# An antibody against a DNA repair methyltransferase

We start with an antibody Fv set against a methylated-DNA--[protein]-cysteine S-methyltransferase from Actinomycetota. All the structures and binding effects we discuss come from computation, not experiment.

Target: MQRAVRSAPYPTEWGPGWVCWDPTGIVHIDLPGAVRPAADNHTIPPEVSALCASLEAYFAGIGELPAAPGLVARAGTTPWRAAVYRIVSAIVTGTTMTYTEVAAAAARPGAARAVGAAMAANPFAPVIPCHRVVGSDGSLRGYRGGVAMKQRLLAMEGSP

Starting design: VH: QVQLVESGGGLVKPGGSLRLSCAASGFTFGDYSMNWVRQAPGKGLEWVGRIRSKAFSYTTDHAAPVKGRFAISRDDSENTLYLQMNSLKTEDTAVYYCTTNDYTITDGRPIIIDVWGQGTMVTVSS VL: DIQMTQSPSSLSASVGDRVTITCRAGQSIFMKLNWYQQKPGKAPKLLIYAASRLQSGVPSRFSGSGSGTDFTLTISSLQREDFATYYCQQPRRLSSFGGGTKVEIK

Folding the sequences together gives this model.
């Protein structure tokens, strides 16, 4: 563990995921199956503890993840990326959008490849639900936690 | 004491409309997603629909048999859930329950909330 | 909609018997499966959520197992108060219930 970044686990049946923070706030979410050295977490901030509980409920199938405008704002390093993450965050659980549809909604029709880059850069999956963005042919393309995890999340949420 | 109480049931002719209410007390109603579930006399449970909390922008989902005819809404300031039923059919005859569809956090862990009303009877007949 | 097929539709058993009720989903629902008990004239009561997690206040003779498409509710030693109808439910976005299993005590 780096001295400036701390982490706390959230349990799932696929192993732990992690929420990572520093003095500025939450900086990263690790999906289950990521390998991370054990971290010493003497004091967990209330917002991290709450997010861990929400992620536990989500992966157990007993809750949905609410919108996180603060995390969307942190993830959106440019105005266009912020718009993309806001659009993606509005995709209702159990539904999807295509990369082309997201690009059009973000006022850059034809920018589907740039949407893909924004999905790959998303530090807060699955809270910013980039797993709900799919190819126009229904293909999953890629996912930060792997395509198998993307398929699992979509199936858990009741997407086809 | 946590409680859900349905009201507004009664007799209505096919094609008619009826609005059900569900009054909540003893918990923070606005934090939770809610279901409507119905049960025809002598039959099993049937999910009717869901409305989510403000944190999920009050989005709704409906079962196929009622989609387009029923509308779920809520008034968090009145702690009340509603079911607007239009174009009623004899197949809609049932006891209607409101129930929770959510969890709370207890000791850092998520726990399912299971609260049901006692139901209100809706009869659709000529 | 995900079809939930519950069996048997009814059964008779004696106090102390081990009772097993099954529920099959038309497609994988992972662990998203609830079990409810309903007594005549009363609202349903949650017994099991997430396929195998016991709800607070439910006796330990109730247990749930399974994942994917095939799920089981087990009552290890049937009691007189367990006479009821039991329903499985998948609580995903477009939820659905099984048809129910009426448990009658001989």
């Amino acid at each position: 563990m780096q001295r400036a970044v701390r982490s706390a686990p959230y349990p799932t049946e696929w192993g732990p995921g992690w929420v990572c923070w520093d003095p500025t706030g939450i900086v990263h979410i690790d999906l289950p199956g990521a390998v991370r050295p054990a971290a010493d977490n003497h004091t967990i901030p209330p917002e991290v503890s709450a997010l861990c509980a929400s992620l536990e409920a989500y992966f157990a199938g007993i809750g949905e993840l609410p919108a996180a405008p603060g995390l969307v704002a942190r993830a959106g390093t440019t105005p266009w990326r912020a718009a993309v993450y806001r659009i993606v965050s509005a995709i209702v659980t159990g539904t999807t959008m295509t990369y082309t549809e997201v690009a059009a909604a973000a006022a850059r029709p034809g920018a589907a490849r740039a949407v893909g880059a924004a999905m790959a850069a998303n530090p807060f999956a699955p809270v910013i639900p980039c797993h709900r963005v799919v190819g126009s042919d229904g293909s999953l393309r890629g996912y930060r936690g792997g395509v198998a995890m993307k398929q699992r999340l979509l199936a858990m949420e009741g997407s086809p | 004491q946590v409680q859900l109480v349905e009201s507004g049931g009664g007799l209505v002719k096919p094609g008619g409309s009826l609005r059900l209410s569900c009054a909540a007390s003893g918990f923070t109603f606005g934090d939770y997603s809610m279901n409507w579930v119905r049960q025809a006399p002598g039959k099993g449970l049937e999910w009717v629909g869901r409305i989510r909390s403000k944190a999920f922008s009050y989005t709704t989902d409906h079962a196929a048999p009622v989609k387009g005819r029923f509308a779920i809404s809520r008034d968090d300031s009145e702690n009340t859930l509603y079911l607007q039923m239009n174009s009623l059919k004899t197949e809609d005859t049932a006891v209607y329950y409101c129930t929770t569809n959510d969890y709370t956090i207890t000791d850092g862990r998520p726990i399912i909330i299971d609260v049901w009303g006692q139901g209100t009877m809706v009869t659709v007949s000529s | 909609d995900i079809q939930m097929t519950q069996s048997p539709s009814s059964l008779s058993a004696s106090v102390g018997d081990r009772v097993t009720i099954t529920c099959r989903a038309g497609q994988s629902i992972f662990m998203k499966l609830n079990w409810y008990q309903q007594k005549p004239g009363k609202a349903p009561k949650l017994l099991i959520y997430a396929a195998s997690r016991l709800q607070s206040g439910v006796p330990s003779r109730f247990s749930g197992s399974g994942s994917g498409t095939d799920f089981t509710l087990t009552i290890s030693s049937l009691q007189r108060e367990d006479f009821a109808t039991y329903y499985c439910q998948q609580p995903r976005r477009l939820s659905s219930f099984g048809g129910g299993t009426k448990v009658e005590i001989k």

Numbering runs sequentially along each chain. The heavy chain covers the target's helix around Ala57 and the loop that follows. Its Arg52 and Arg109 form salt bridges with Glu64 and Glu56, while its Phe56 and Tyr103 supply aromatic packing. The light chain reaches the target's Trp14 and the helix around Met156.

Each round makes one or two swaps in the template, our best design so far.

## 1. Heavy-chain F56L + R109Y

Phe56 lies against the target's Glu64, Leu65 and Pro66, and Arg109 pairs with Glu56. With both replaced, predicted affinity is far lower, and the model finds no reliable pose. Losing a ring and a charge together may be too much.

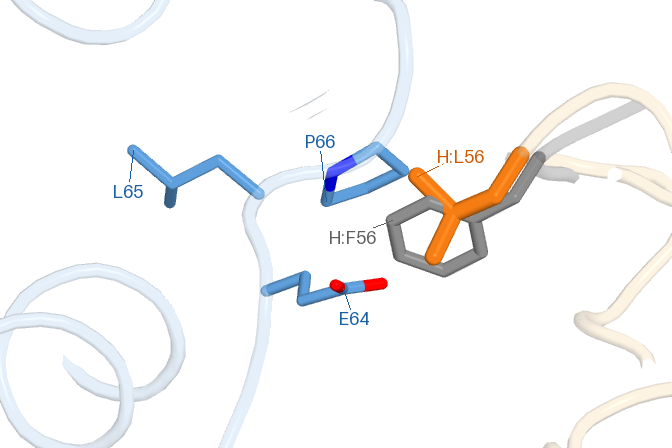
Heavy-chain F56L, overlaid on the earlier pose by Glu64, Leu65 and Pro66, with the old side chain gray, the new orange and the target blue. The close-ups each come from a single predicted structure, whose polar contacts are dashed; the text goes by what most predictions agree on, which may be fewer bonds.

## 2. Heavy-chain R52K + P110W

Arg52 pairs with the target's Glu64, while Pro110 rests on Glu56, Ala57 and Ile62. Predicted affinity comes out lower. Lysine keeps the Glu64 bridge and tryptophan adds Ala53, but heavy-chain Arg109 loses Glu56, perhaps because the loop shifts.

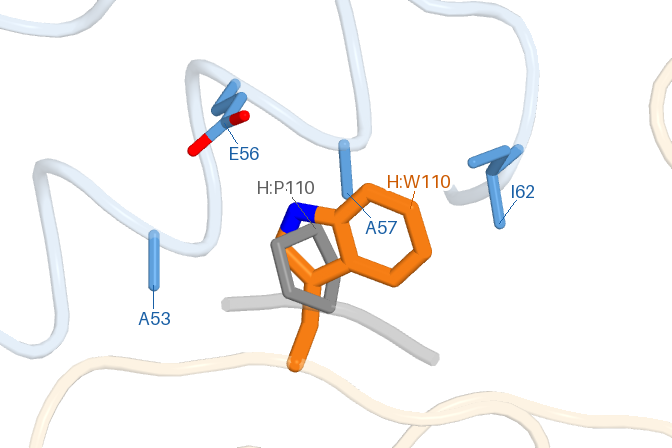
Heavy-chain P110W with target Ala53, Glu56, Ala57 and Ile62.

## 3. Heavy-chain Y103H + light-chain Y49N

These tyrosines cover neighboring parts of the target: Tyr103 meets Ala57 and Gly63, and Tyr49 meets Ile62. The swaps give much lower predicted affinity and no dependable pose. Smaller polar side chains probably suit this nonpolar patch poorly.

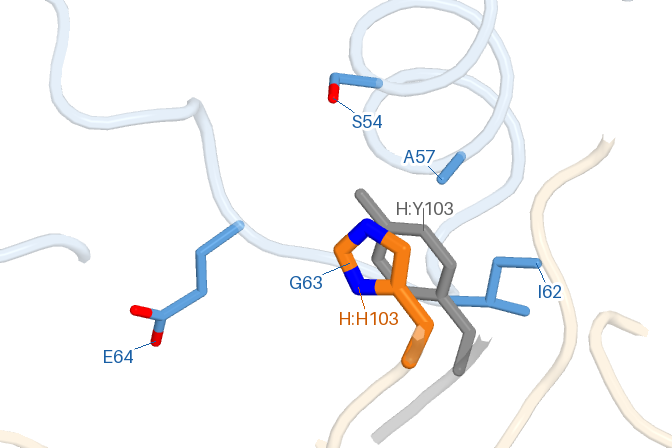
Heavy-chain Y103H near target Ala57, Ile62 and Gly63.

## 4. Heavy-chain I105D

Ile105 sits on the target's Ala53. This single swap leaves predicted affinity far lower, with the docking uncertain. Aspartate likely brings an unwelcome charge to a surface already carrying Glu56 and Glu64.

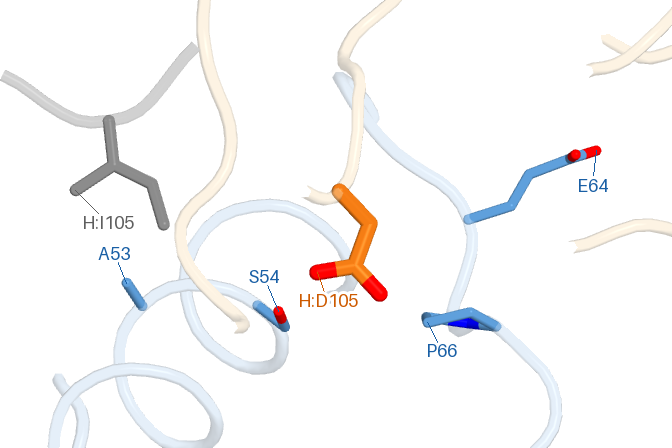
Heavy-chain I105D, overlaid on the earlier pose, near target Ala53, Ser54 and Glu64.

## 5. Heavy-chain I112L + light-chain Y49G

Ile112 and Tyr49 both press against the target's Ile62. Here predicted affinity is lower. Leucine keeps the contact but glycine cannot, and light-chain Phe30 slips off Ala155. Thinner cover over Ile62 is a plausible cause.

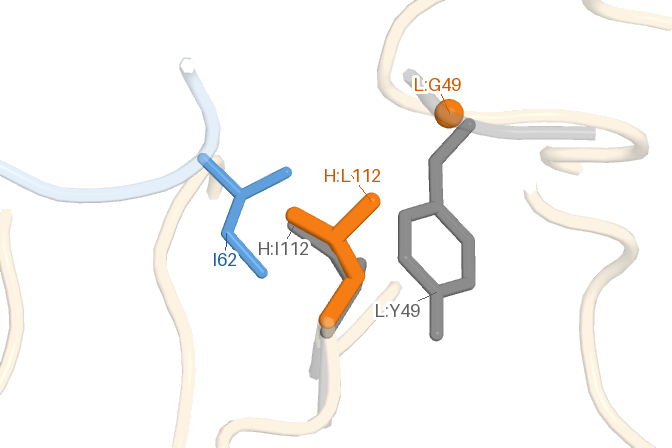
Heavy-chain I112L and light-chain Y49G around target Ile62.

## 6. Heavy-chain I112T + light-chain R93N

Ile112 contacts the target's Ile62, while Arg93 only grazes Thr93, Gly94 and Glu157. We get much lower predicted affinity and no trustworthy pose. A polar threonine may serve Ile62 badly, though either swap could contribute.

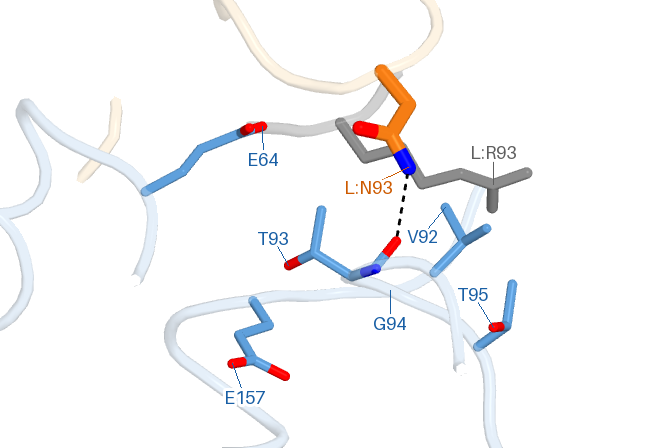
Light-chain R93N near target Thr93, Gly94 and Glu157.

## 7. Heavy-chain P110V

Back to Pro110, which rests on the target's Glu56, Ala57 and Ile62. Predicted affinity is essentially unchanged, so the template stays. Valine touches Ala53 and Ala57. Heavy-chain Arg109 loses its salt bridge, but heavy-chain Tyr103 gains Ile62 and a hydrogen bond to Glu64's backbone, which may compensate.

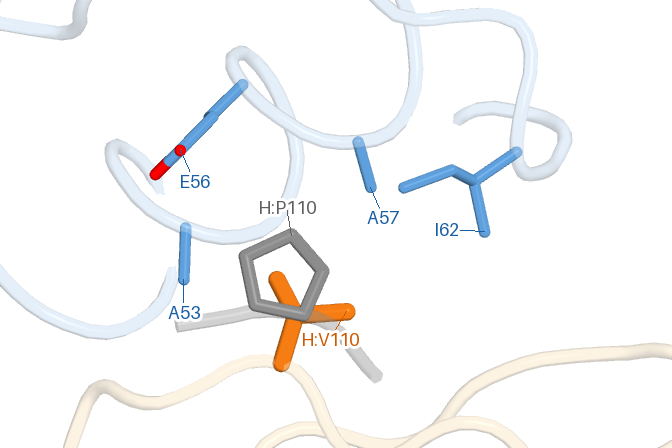
Heavy-chain P110V with target Ala53, Glu56, Ala57 and Ile62.

## 8. Heavy-chain I111T + light-chain R93N

Ile111 has no lasting contact with the target, and Arg93 skims Thr93, Gly94 and Glu157. Predicted affinity is higher, and this becomes the template. Thr111 also stays clear, Asn93 brushes Glu157 and Gly158, and heavy-chain Tyr103 gains Ile62. The swapped residues' contacts don't explain the gain; an indirect effect on loop shape is possible.

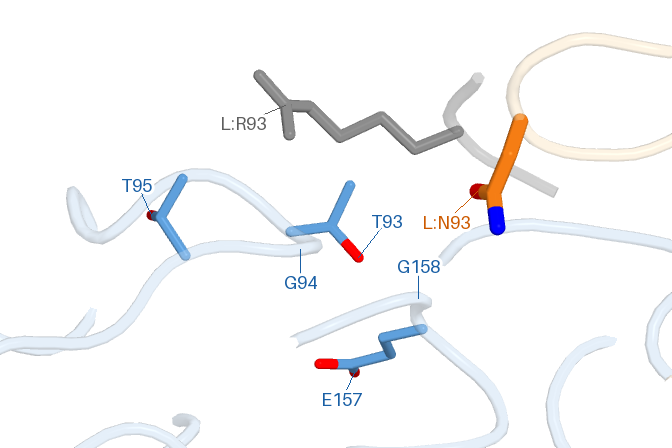
Light-chain R93N near target Thr93, Glu157 and Gly158.

## 9. Heavy-chain F56L + Y103L

Phe56 covers the target's Glu64 to Pro66. Tyr103 now hydrogen-bonds to Ser54 and contacts Ala57, Ile62 and Gly63. Two leucines leave predicted affinity far lower. Leu56 loses its hold, and Leu103 keeps only Ala57 and Ile62, suggesting that leucine lacks a ring's reach.

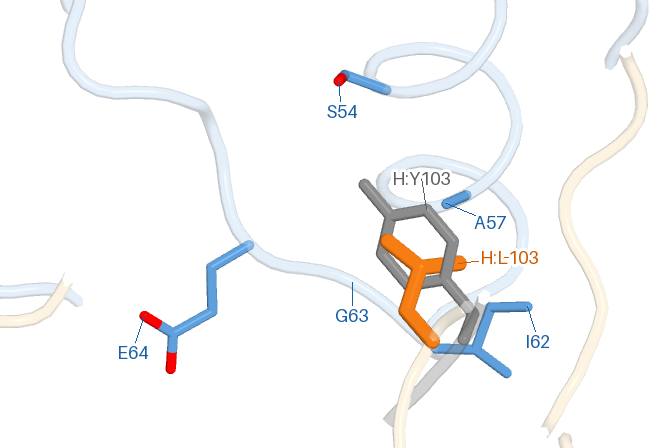
Heavy-chain Y103L with target Ser54, Ala57, Ile62 and Gly63.

## 10. Light-chain N93W

Asn93 sits at the fringe of the target's Glu157 and Gly158. With tryptophan, predicted affinity is much lower. The ring does contact Gly158, so contacts alone don't explain this; its bulk may fit poorly between the loops.

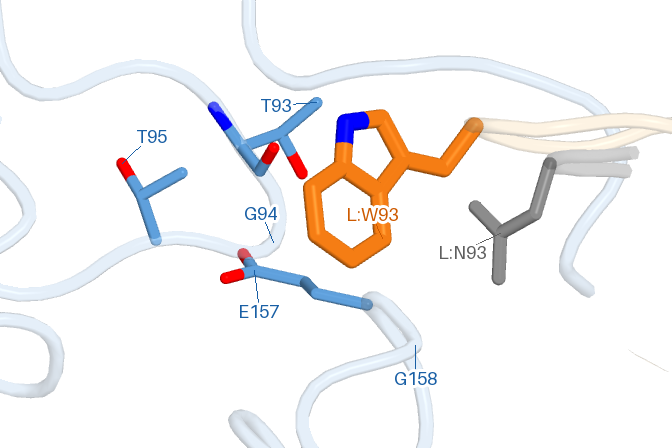
Light-chain N93W near target Thr93, Glu157 and Gly158.

## 11. Light-chain F30Y + R92N

Phe30 lies against the target's Trp14, Ala155 and Met156, and Arg92 currently hydrogen-bonds to Gly61's backbone. The pair gives higher predicted affinity, so we carry both forward. Tyr30 keeps the packing, adds Arg152 and hydrogen-bonds to Glu13. Asn92 makes only glancing contact, but light-chain Gln27 now bonds to the backbone of Gly158 and Ser159. The added hydrogen bonds may help, though we can't credit either swap alone.

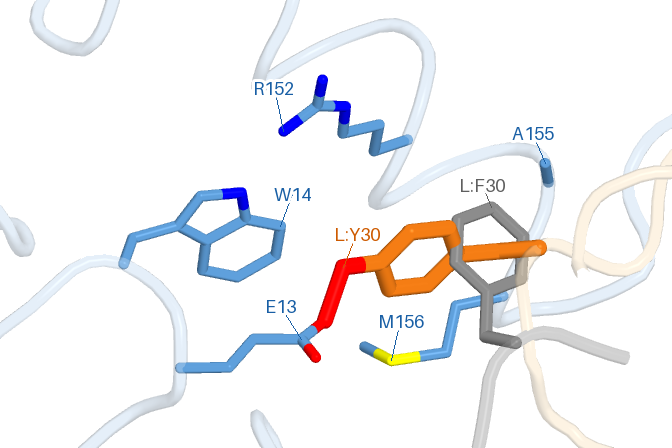
Light-chain F30Y with target Glu13, Trp14, Arg152, Ala155 and Met156.

## 12. Light-chain N93R

In this template, Asn93 hydrogen-bonds to the backbone of the target's Thr93. Restoring arginine makes predicted affinity higher, and we keep it. Arg93 retains that bond and lies along Val92 and Thr93, probably thanks to its long, flexible chain. Light-chain Asn92 also gains a bond to Met156's backbone. This hints that Thr111 drove round 8, although the background has changed.

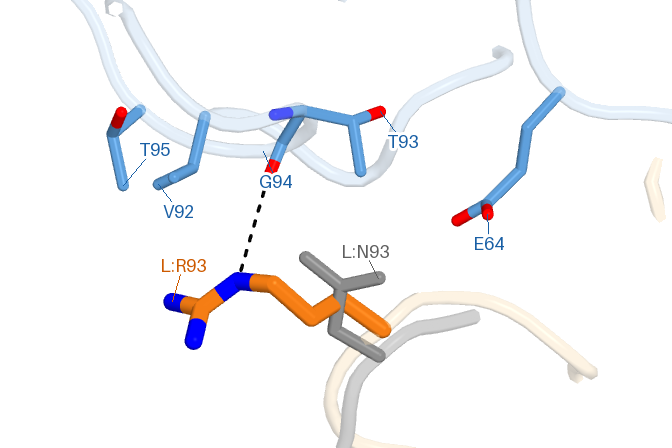
Light-chain N93R with target Val92, Thr93 and Gly94.

## 13. Heavy-chain I105W + light-chain S28P

Ile105 now only brushes the target's Ala53, as Ser28 does Ala155. Predicted affinity ends up far lower. Trp105 reaches Ala53 and Glu56, while heavy-chain Arg109 loses Glu56, possibly crowded out. Pro28 remains peripheral but could strain its loop.

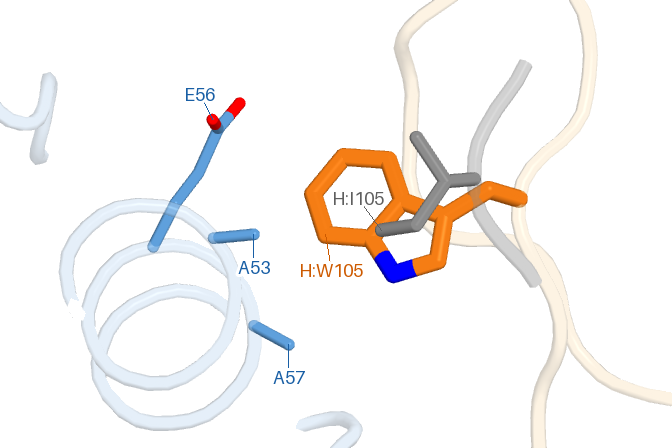
Heavy-chain I105W with target Ala53, Glu56 and Ala57.

## 14. Light-chain M31Y

Met31 nestles against the target's Ala60, Gly61 and Met156. Tyrosine yields lower predicted affinity. It bonds to Phe59's backbone, but of the old contacts keeps only Ala60, and light-chain Asn92 loses its bond to Met156. Flexible methionine seems to fit better.

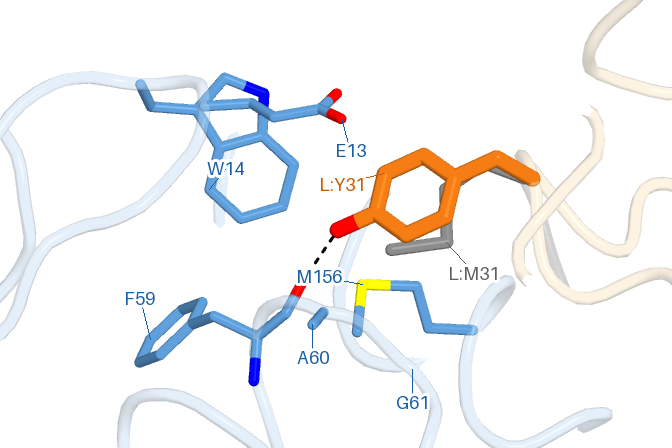
Light-chain M31Y with target Phe59, Ala60, Gly61 and Met156.

## 15. Heavy-chain Y103F + light-chain I29G

Tyr103 covers the target's Ala57, Ile62 and Gly63, while Ile29 lightly touches Ala155 and Met156. The result is much lower predicted affinity. Phe103 keeps the same packing, but light-chain Ile2 and Gln27 lose their contacts around Gly158. Glycine may loosen that light-chain loop, though the missing hydroxyl could matter too.

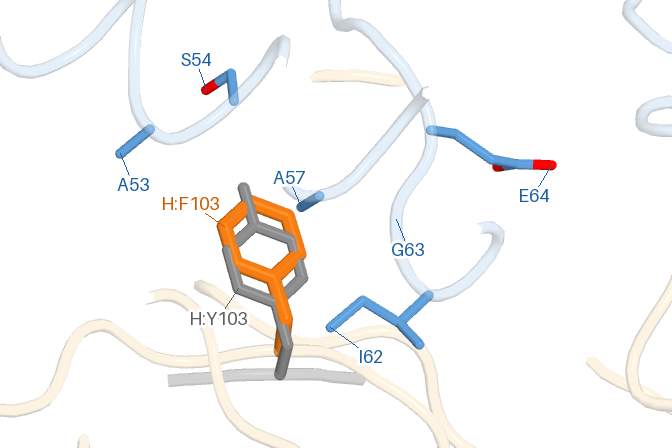
Heavy-chain Y103F with target Ala57, Ile62 and Gly63.

## 16. Heavy-chain F56I + R109V

Again we take Phe56, on the target's Glu64 to Pro66, and Arg109, paired with Glu56. Predicted affinity is far lower. Ile56 merely skims the loop and Val109 disengages, so two anchors appear to weaken together.

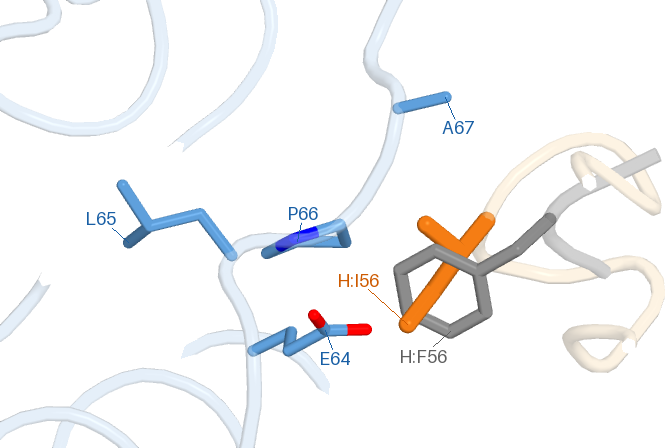
Heavy-chain F56I by target Glu64, Leu65, Pro66 and Ala67.

## 17. Heavy-chain F56A + light-chain S28K

Phe56 spans the target's Glu64 to Pro66, and Ser28 grazes Ala155. These swaps send predicted affinity much lower. Ala56 makes no lasting contact, Lys28 stays marginal, and light-chain Tyr30 loses Trp14. Alanine is probably too short to replace the ring.

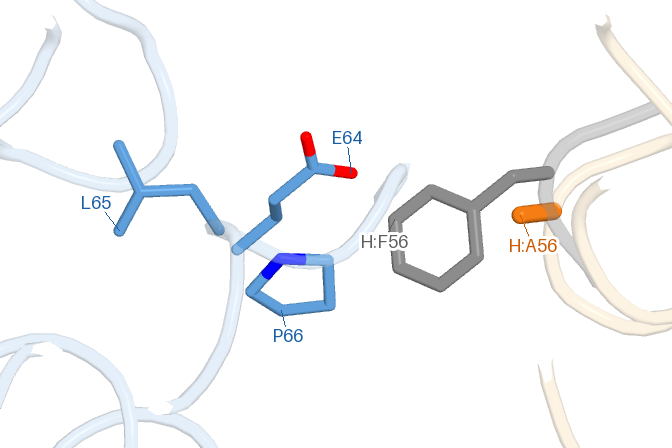
Heavy-chain F56A by target Glu64, Leu65 and Pro66.

## What this target wants

The best design comes from round 12. It carries heavy-chain I111T and light-chain F30Y + R92N, with a confidently modelled interface and far higher predicted affinity than the start.

Final design: VH: QVQLVESGGGLVKPGGSLRLSCAASGFTFGDYSMNWVRQAPGKGLEWVGRIRSKAFSYTTDHAAPVKGRFAISRDDSENTLYLQMNSLKTEDTAVYYCTTNDYTITDGRPTIIDVWGQGTMVTVSS VL: DIQMTQSPSSLSASVGDRVTITCRAGQSIYMKLNWYQQKPGKAPKLLIYAASRLQSGVPSRFSGSGSGTDFTLTISSLQREDFATYYCQQPNRLSSFGGGTKVEIK

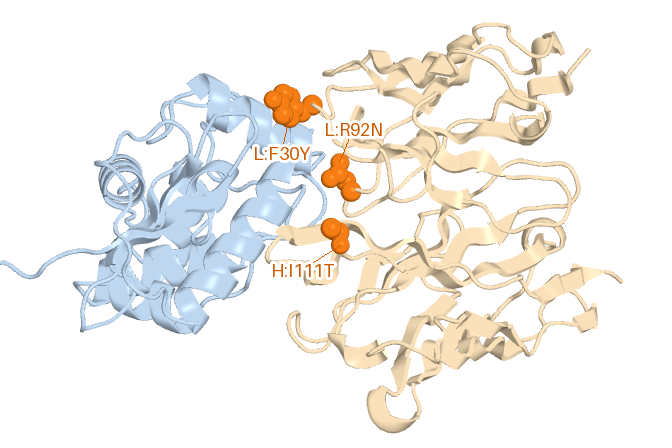
The final complex, with the target pale blue, the binder pale orange and side chains that differ from the start as orange spheres.

On the heavy chain, the predictions favor aromatic Phe56 over the target's Glu64 to Pro66 and Tyr103 over Ala57, Ile62 and Gly63, although neither was swapped alone. Arg52 and Arg109 answer the two glutamates. Position 110 accepts proline or valine, and Thr111 may help indirectly. The target's Ile62 appears to want nonpolar cover from heavy-chain Ile112 and light-chain Tyr49.

On the light chain, they favor Tyr30 by the target's Trp14, flexible Met31 by Ala60, and long Arg93 along Val92 and Thr93. Gln27, Lys32 and Asn92 offer hydrogen bonds to the target's backbone from Met156 to Ser159.

The predictions argue most directly against aspartate at heavy-chain 105, tryptophan at light-chain 93 and tyrosine at light-chain 31. The paired swaps also caution against trimming the aromatic anchors, adding bulk near the Glu56 salt bridge, or putting glycine or proline just ahead of light-chain Tyr30.